Engineer: The target is an archaeal serine--tRNA ligase: MIEPSELPIKMVGVSQCFRREVGAHGLSDRGIWRVHQFTKVEQIVICHPDDSWSHHEELLDNAVSLWDSLGLHYRVVNICTGDMGTVAAKKYDLEAWLPGADAYKEVVSCSNCTDYQANRLRMRYRTKEGNEAVHTLNSTAIATSRALVAILEQNQLEDGRVSVPDALRPYMGGQKVLQPLGA

The starting nanobody is: QVQLQESGGGLVQAGGSLRLSCAKSGRGSRNYNMGWFRQAPGKEREFVAAIDWIGGDTNYADSVKGRFTILRDKGMNTAYLQMNSLEPEDTAVYYCAASRFYQIEEDTVKFWGQGTQVTVSS

Backbone model:
Amino acid sequence: MIEPSELPIKMVGVSQCFRREVGAHGLSDRGIWRVHQFTKVEQIVICHPDDSWSHHEELLDNAVSLWDSLGLHYRVVNICTGDMGTVAAKKYDLEAWLPGADAYKEVVSCSNCTDYQANRLRMRYRTKEGNEAVHTLNSTAIATSRALVAILEQNQLEDGRVSVPDALRPYMGGQKVLQPLGA
Amino acid sequence: QVQLQESGGGLVQAGGSLRLSCAKSGRGSRNYNMGWFRQAPGKEREFVAAIDWIGGDTNYADSVKGRFTILRDKGMNTAYLQMNSLEPEDTAVYYCAASRFYQIEEDTVKFWGQGTQVTVSS
Repeated sequence: MIEPSELPIKMVGVSQCFRREVGAHGLSDRGIWRVHQFTKVEQIVICHPDDSWSHHEELLDNAVSLWDSLGLHYRVVNICTGDMGTVAAKKYDLEAWLPGADAYKEVVSCSNCTDYQANRLRMRYRTKEGNEAVHTLNSTAIATSRALVAILEQNQLEDGRVSVPDALRPYMGGQKVLQPLGA
Repeated sequence: QVQLQESGGGLVQAGGSLRLSCAKSGRGSRNYNMGWFRQAPGKEREFVAAIDWIGGDTNYADSVKGRFTILRDKGMNTAYLQMNSLEPEDTAVYYCAASRFYQIEEDTVKFWGQGTQVTVSS
């Protein structure tokens, strides 16, 4: 049971993920994509129902700001469905442009789940009329594997070097480009 | 801050053609999808056309399909609206719009141009 004064509860989840190495087709045309480990950062909000739609926009803004700081090409897609469960939920996706795939690929999912998850988890807050379900929201901030793919594909120079996003340079000793490895 | 500069409006006879231009400038402008809206006297501003800036997909209001074409020149960072077979009901102030959303609607537009008048005489 949650007191109204404790809302909103905002959390960031950071998890380490593992990807199996594929030795046979990890050769030259896929070189630096053989990273075995990546980090996923997620945003979570638990809030009063009246506030959930403004939190949804804030979560989107956080994700957009992060992707803008990397200088990457993406679009926002508003996803609305007509069935009862999905009518209760609103979702934005960010999709990054991947030149190698000649397509957009999803990189962020930003959802207002309203009381659907709260009812299943029995998450409620106290009111004068009794206990009511909270609203919950979740959004990807970034997954490092997807962000790396986007950086390498979008920032590739004609000579095969990759331009390092300005925001990352302080963490890379000021390095402005990634060089291809020698023979 | 993205800035939008429209041009190309004017007076044209019914059945004629006109091309509007909208140059976008400013930091971060390359990520913005572009669209055109219009507002006739006494009416609400309505959607006309949109283009996904990177992917190239286009979308049109039913009233202009087959007559209007939205185009982009990524090198010039400029969007165009080619308007053919103009009718008097196309008379309006035309606004350039920029949005990060694939679905460009009044409430997803972040930057607007100042508007350019198009007048179609019978």

How does it sit?

Analyst: All structures and binding effects here are computed, not measured, and numbering is sequential along each chain. In CDR3, R100 and Y102 form backbone hydrogen bonds with V76 on a target strand, R100 salt-bridges target D68, and F101 and Q103 pack alongside. In CDR2, D52 pairs with target R75, while I54 rests on target H73 and W97. CDR1's R30 and N31 hydrogen-bond to the target's loop backbone at G71 and L72.

Engineer: Is D52->H + I54->E beneficial, detrimental or neutral? Besides those CDR2 contacts, D52 hydrogen-bonds to target Y104.

Analyst: Strongly detrimental in the prediction, with no reliable bound structure. Losing the salt bridge or putting charge against target W97 could each explain it.

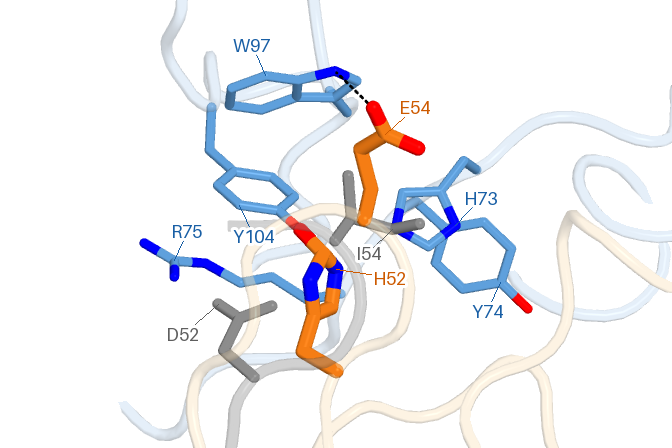
D52->H + I54->E near target H73, R75, W97 and Y104, with old side chains gray, new ones orange and target residues blue. In every panel, a dashed line is a polar contact in that particular model; the text goes by what most predictions agree on, which may be fewer bonds.

Engineer: Would F101->R + Q103->Y leave binding unaffected? F101 lies against target V76, N78 and Y92; Q103 hydrogen-bonds to target N78.

Analyst: No, predicted binding drops sharply, and the placement becomes uncertain. Arginine may suit that largely hydrophobic patch poorly, though neither mutation is isolated.

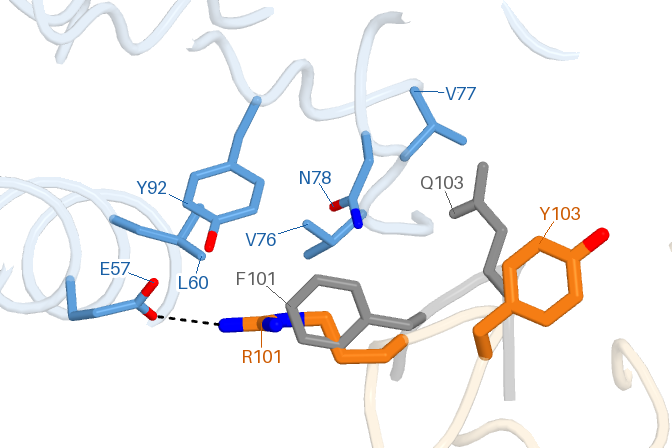
F101->R + Q103->Y near target V76, N78 and Y92.

Engineer: Does R100->W + Q103->L at least match the running best? The old side chains bond to target D68, Y74 and N78.

Analyst: No, it is predicted to fall far short, without a credible complex. Tryptophan cannot replace the salt bridge, nor leucine the hydrogen bond, which may be why.

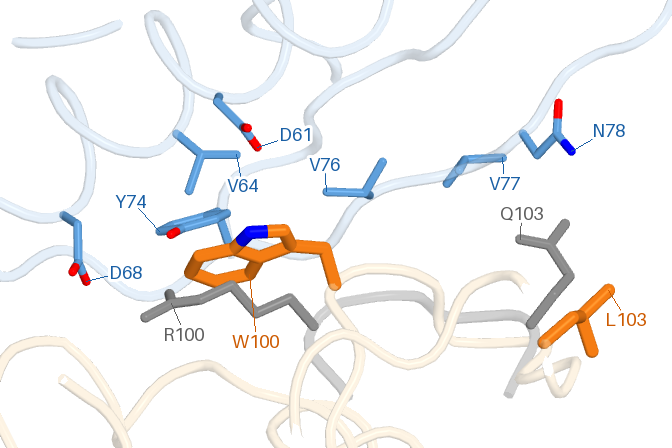
R100->W + Q103->L near target D68, Y74 and N78.

Engineer: What is expected of Y102->N + Q103->L, where the old residues lean on target R75 and N78?

Analyst: Likely much impaired, with no dependable docking. Asparagine may be too short to cover target R75, or the leucine may fit poorly.

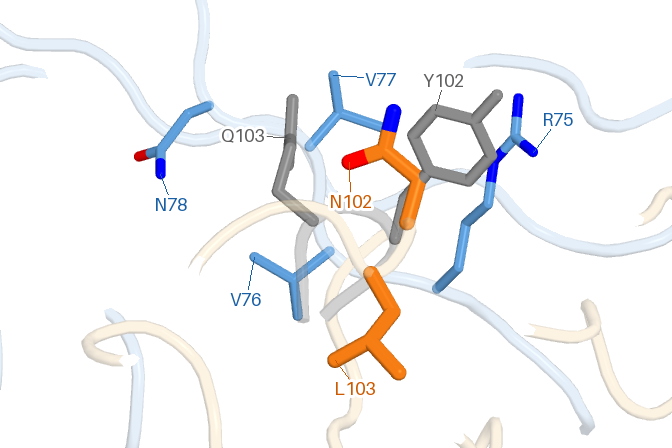
Y102->N + Q103->L near target R75, V76 and N78.

Engineer: Choose a label for N31->L + Y102->Q. N31 bonds to target L72, and Y102 touches target R75 and V76.

Analyst: Predicted beneficial, so this becomes the running best. L31 nestles against target G71, L72 and H73. Q102 keeps the old contacts and reaches target V77. R100 gains hydrogen bonds to the target's L72 and Y74 backbone, while F101 leaves target N78. A closer fit seems plausible, from either mutation or both.

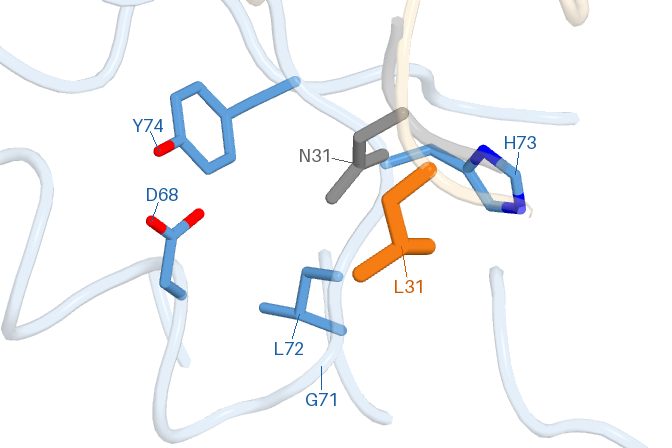
N31->L near target G71, L72 and H73.

Engineer: Is binding unchanged by R30->H + Q103->E? R30 now only grazes target H73, and Q103 bonds to the target's N78 backbone.

Analyst: No, modelled binding rises, and both mutations carry forward. H30 still just brushes target H73, and E103 has no lasting contact. The contacts don't explain the gain.

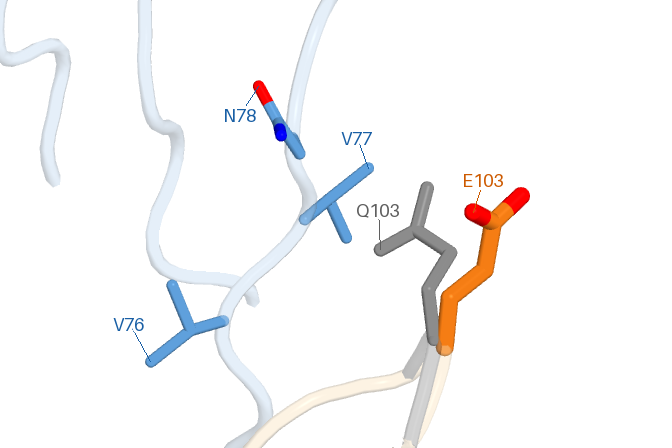
Q103->E near target V76, V77 and N78.

Engineer: Is L31->I + R100->K at least as good as the running best? L31 touches target G71 and H73; R100 bonds to target D68, L72, Y74 and V76.

Analyst: No, its predicted binding is far weaker. I31 touches target D68 and H73. K100 keeps the salt bridge and backbone pairing but loses the hydrogen bonds to target L72 and Y74, and Q102 slips off target V77. Isoleucine's branching near the backbone may disturb the fit, though the effects aren't separated.

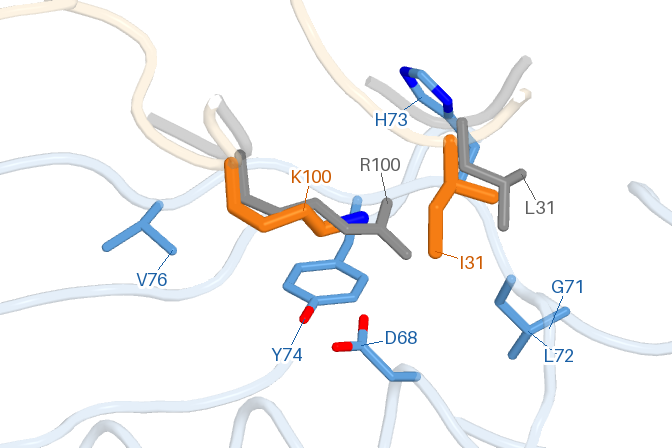
L31->I + R100->K near target D68, H73 and Y74.

Engineer: Give the expected outcome of L31->W + G55->H. L31 sits on target G71 and H73; G55 skims target W97 and Y104.

Analyst: Likely severely impaired, with no convincing binding mode. Both add bulk, so crowding is a possible cause.

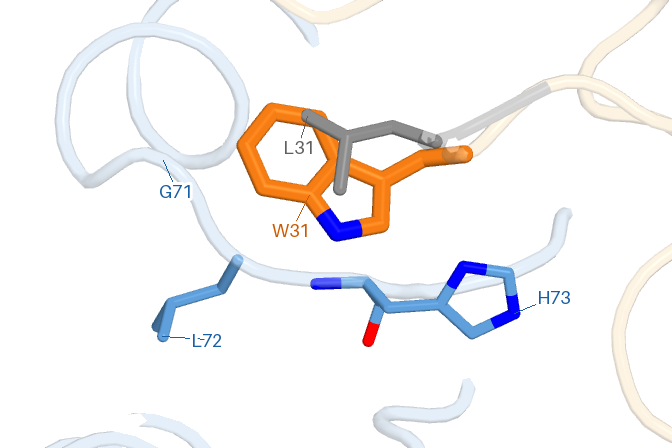
L31->W near target G71, L72 and H73.

Engineer: Which label fits I54->L + G55->D? I54 contacts target H73 and W97, beside G55's light touch on target W97 and Y104.

Analyst: Detrimental, by prediction. L54 keeps the same partners, while D55 salt-bridges target R75 and presses on target W97 and Y104. The added contacts don't account for the decline.

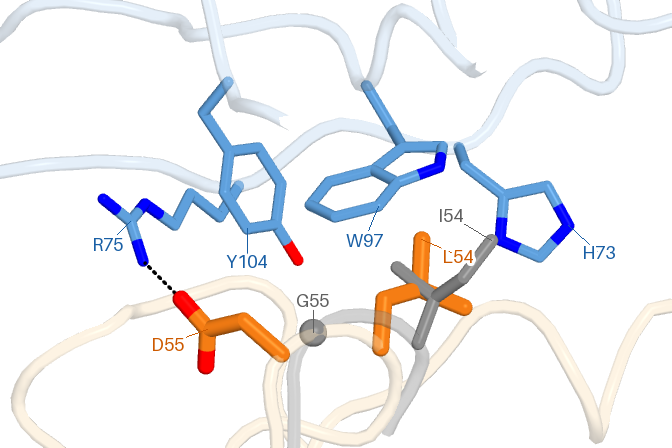
I54->L + G55->D near target H73, R75, W97 and Y104.

Engineer: Would L31->N + D52->E leave binding as it is? L31 covers the target loop, and D52 holds target R75 and Y104.

Analyst: No, computed binding falls steeply, leaving no trustworthy arrangement. The starting design docks with N31, so suspicion leans toward glutamate, which keeps the charge but may be too long.

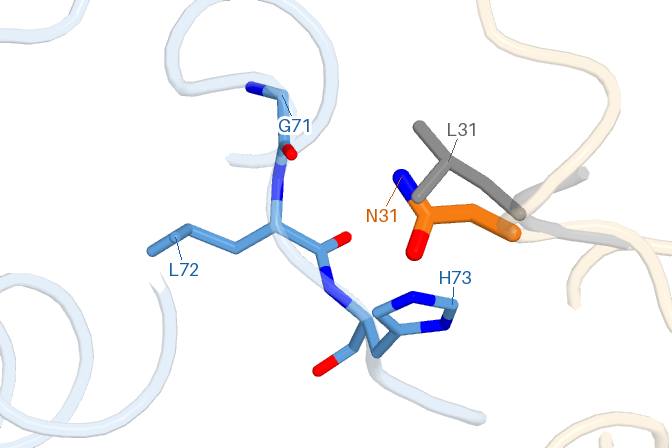
L31->N, laid onto the earlier design's pose, near target G71, L72 and H73.

Engineer: Does D52->A + F101->Y measure up to the running best? D52 pairs with target R75, and F101 rests on target V76 and Y92.

Analyst: No, it is predicted to be far worse, and cannot be placed reliably. Alanine removes the charge facing target R75, a plausible cause, though tyrosine's hydroxyl may contribute.

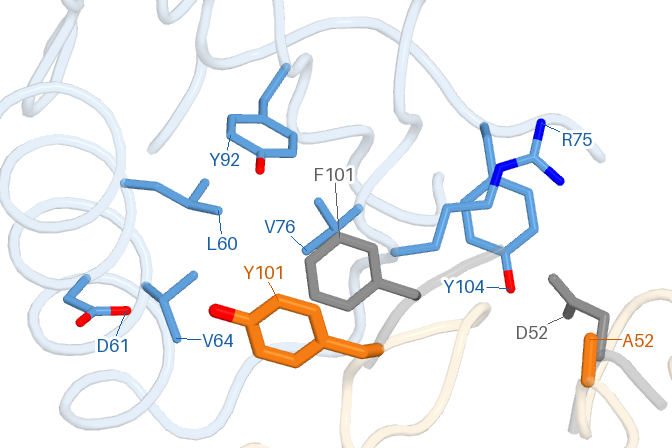
D52->A + F101->Y near target R75, V76, Y92 and Y104.

Engineer: What is the expectation for R27->N + I54->L? In CDR1, R27 currently salt-bridges target D166; I54 meets target H73 and W97.

Analyst: Likely impaired. N27 has no stable contact, L54 retains its partners, and L31 gains a backbone hydrogen bond to target H73. The lost salt bridge or leucine's shape could be responsible.

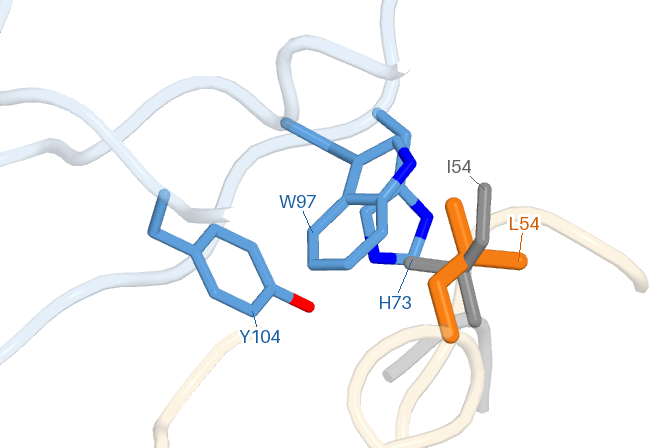
I54->L near target H73, W97 and Y104.

Engineer: How would you label I54->V + R100->K? I54 lies on target H73 and W97; R100 bonds to target D68, L72, Y74 and V76.

Analyst: Predicted beneficial, making it the running best. V54 keeps the same partners. K100 retains the salt bridge to target D68, packing on Y74 and backbone pairing with V76. The contacts don't explain the gain, but lysine appears acceptable, which points toward L31->I, or that combination, in the earlier lysine trial.

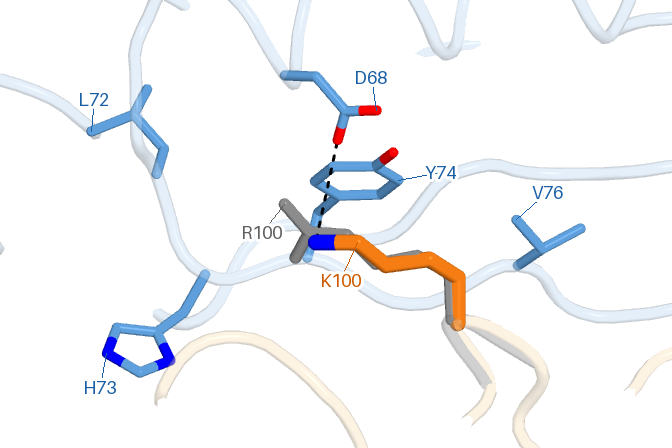
R100->K near target D68, Y74 and V76.

Engineer: Is binding unaffected by L31->M + F101->Y? L31 touches target G71 and H73, and F101 target V76 and Y92.

Analyst: No, predicted binding drops. M31 keeps only target G71, and Y101 only target V76. Thinner packing at either site may be the cost.

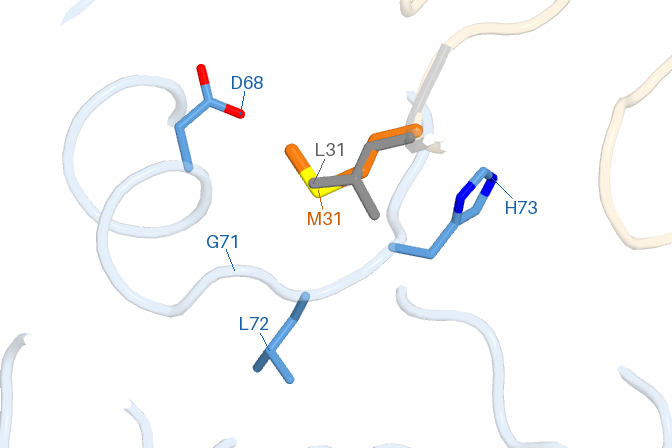
L31->M near target G71, L72 and H73.

Engineer: Does G55->N + F101->L hold level with the running best? G55 grazes target W97, and F101 spans target V76 and Y92.

Analyst: No, the prediction puts it far below, with no settled complex. Leucine lacks the ring's broad face, and asparagine may restrict the loop; either could matter.

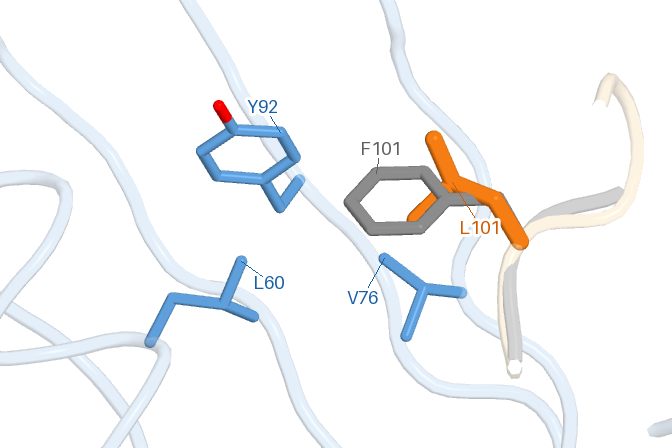
F101->L near target L60, V76 and Y92.

Engineer: Report the expected outcome of L31->E + G55->V. The old residues meet target G71 and H73 and, lightly, W97.

Analyst: Likely greatly impaired, with the binding mode unresolved. Charge at a packing site, or a branched residue replacing flexible glycine, could explain it.

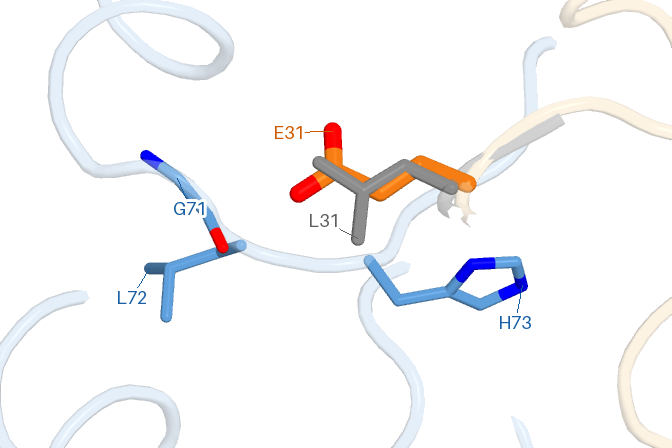
L31->E near target G71, L72 and H73.

Engineer: Which design is best overall?

Analyst: The one carrying R30->H + N31->L + I54->V + R100->K + Y102->Q + Q103->E. It is predicted to bind far better than the start, with moderate confidence in its interface: QVQLQESGGGLVQAGGSLRLSCAKSGRGSHLYNMGWFRQAPGKEREFVAAIDWVGGDTNYADSVKGRFTILRDKGMNTAYLQMNSLEPEDTAVYYCAASKFQEIEEDTVKFWGQGTQVTVSS

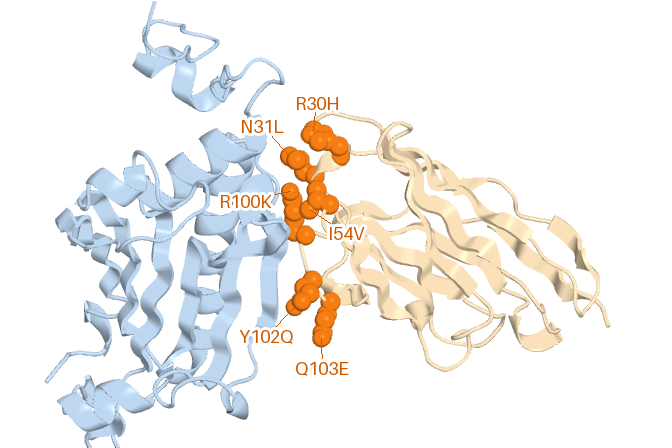
The final complex, with the target pale blue, the binder pale orange and side chains that differ from the start as orange spheres.

Engineer: What does this target want from a binder?

Analyst: The predictions favor backbone pairing from binder positions 100 and 102 to target V76, flanked by complementary charges: lysine or arginine at 100 for target D68, and aspartate at 52 for target R75 and Y104. For packing, they favor leucine at 31 against the target loop, valine or isoleucine at 54 against target H73 and W97, phenylalanine at 101 against target V76 and Y92, and glutamine at 102 along target R75 and V77.

Because the mutations come in pairs, these individual preferences are inferences. With that caution, the predictions argue against replacing the binder's D52, G55 or F101, removing the positive charge at 100, using leucine at 54, or putting charged or very bulky side chains at its hydrophobic contacts.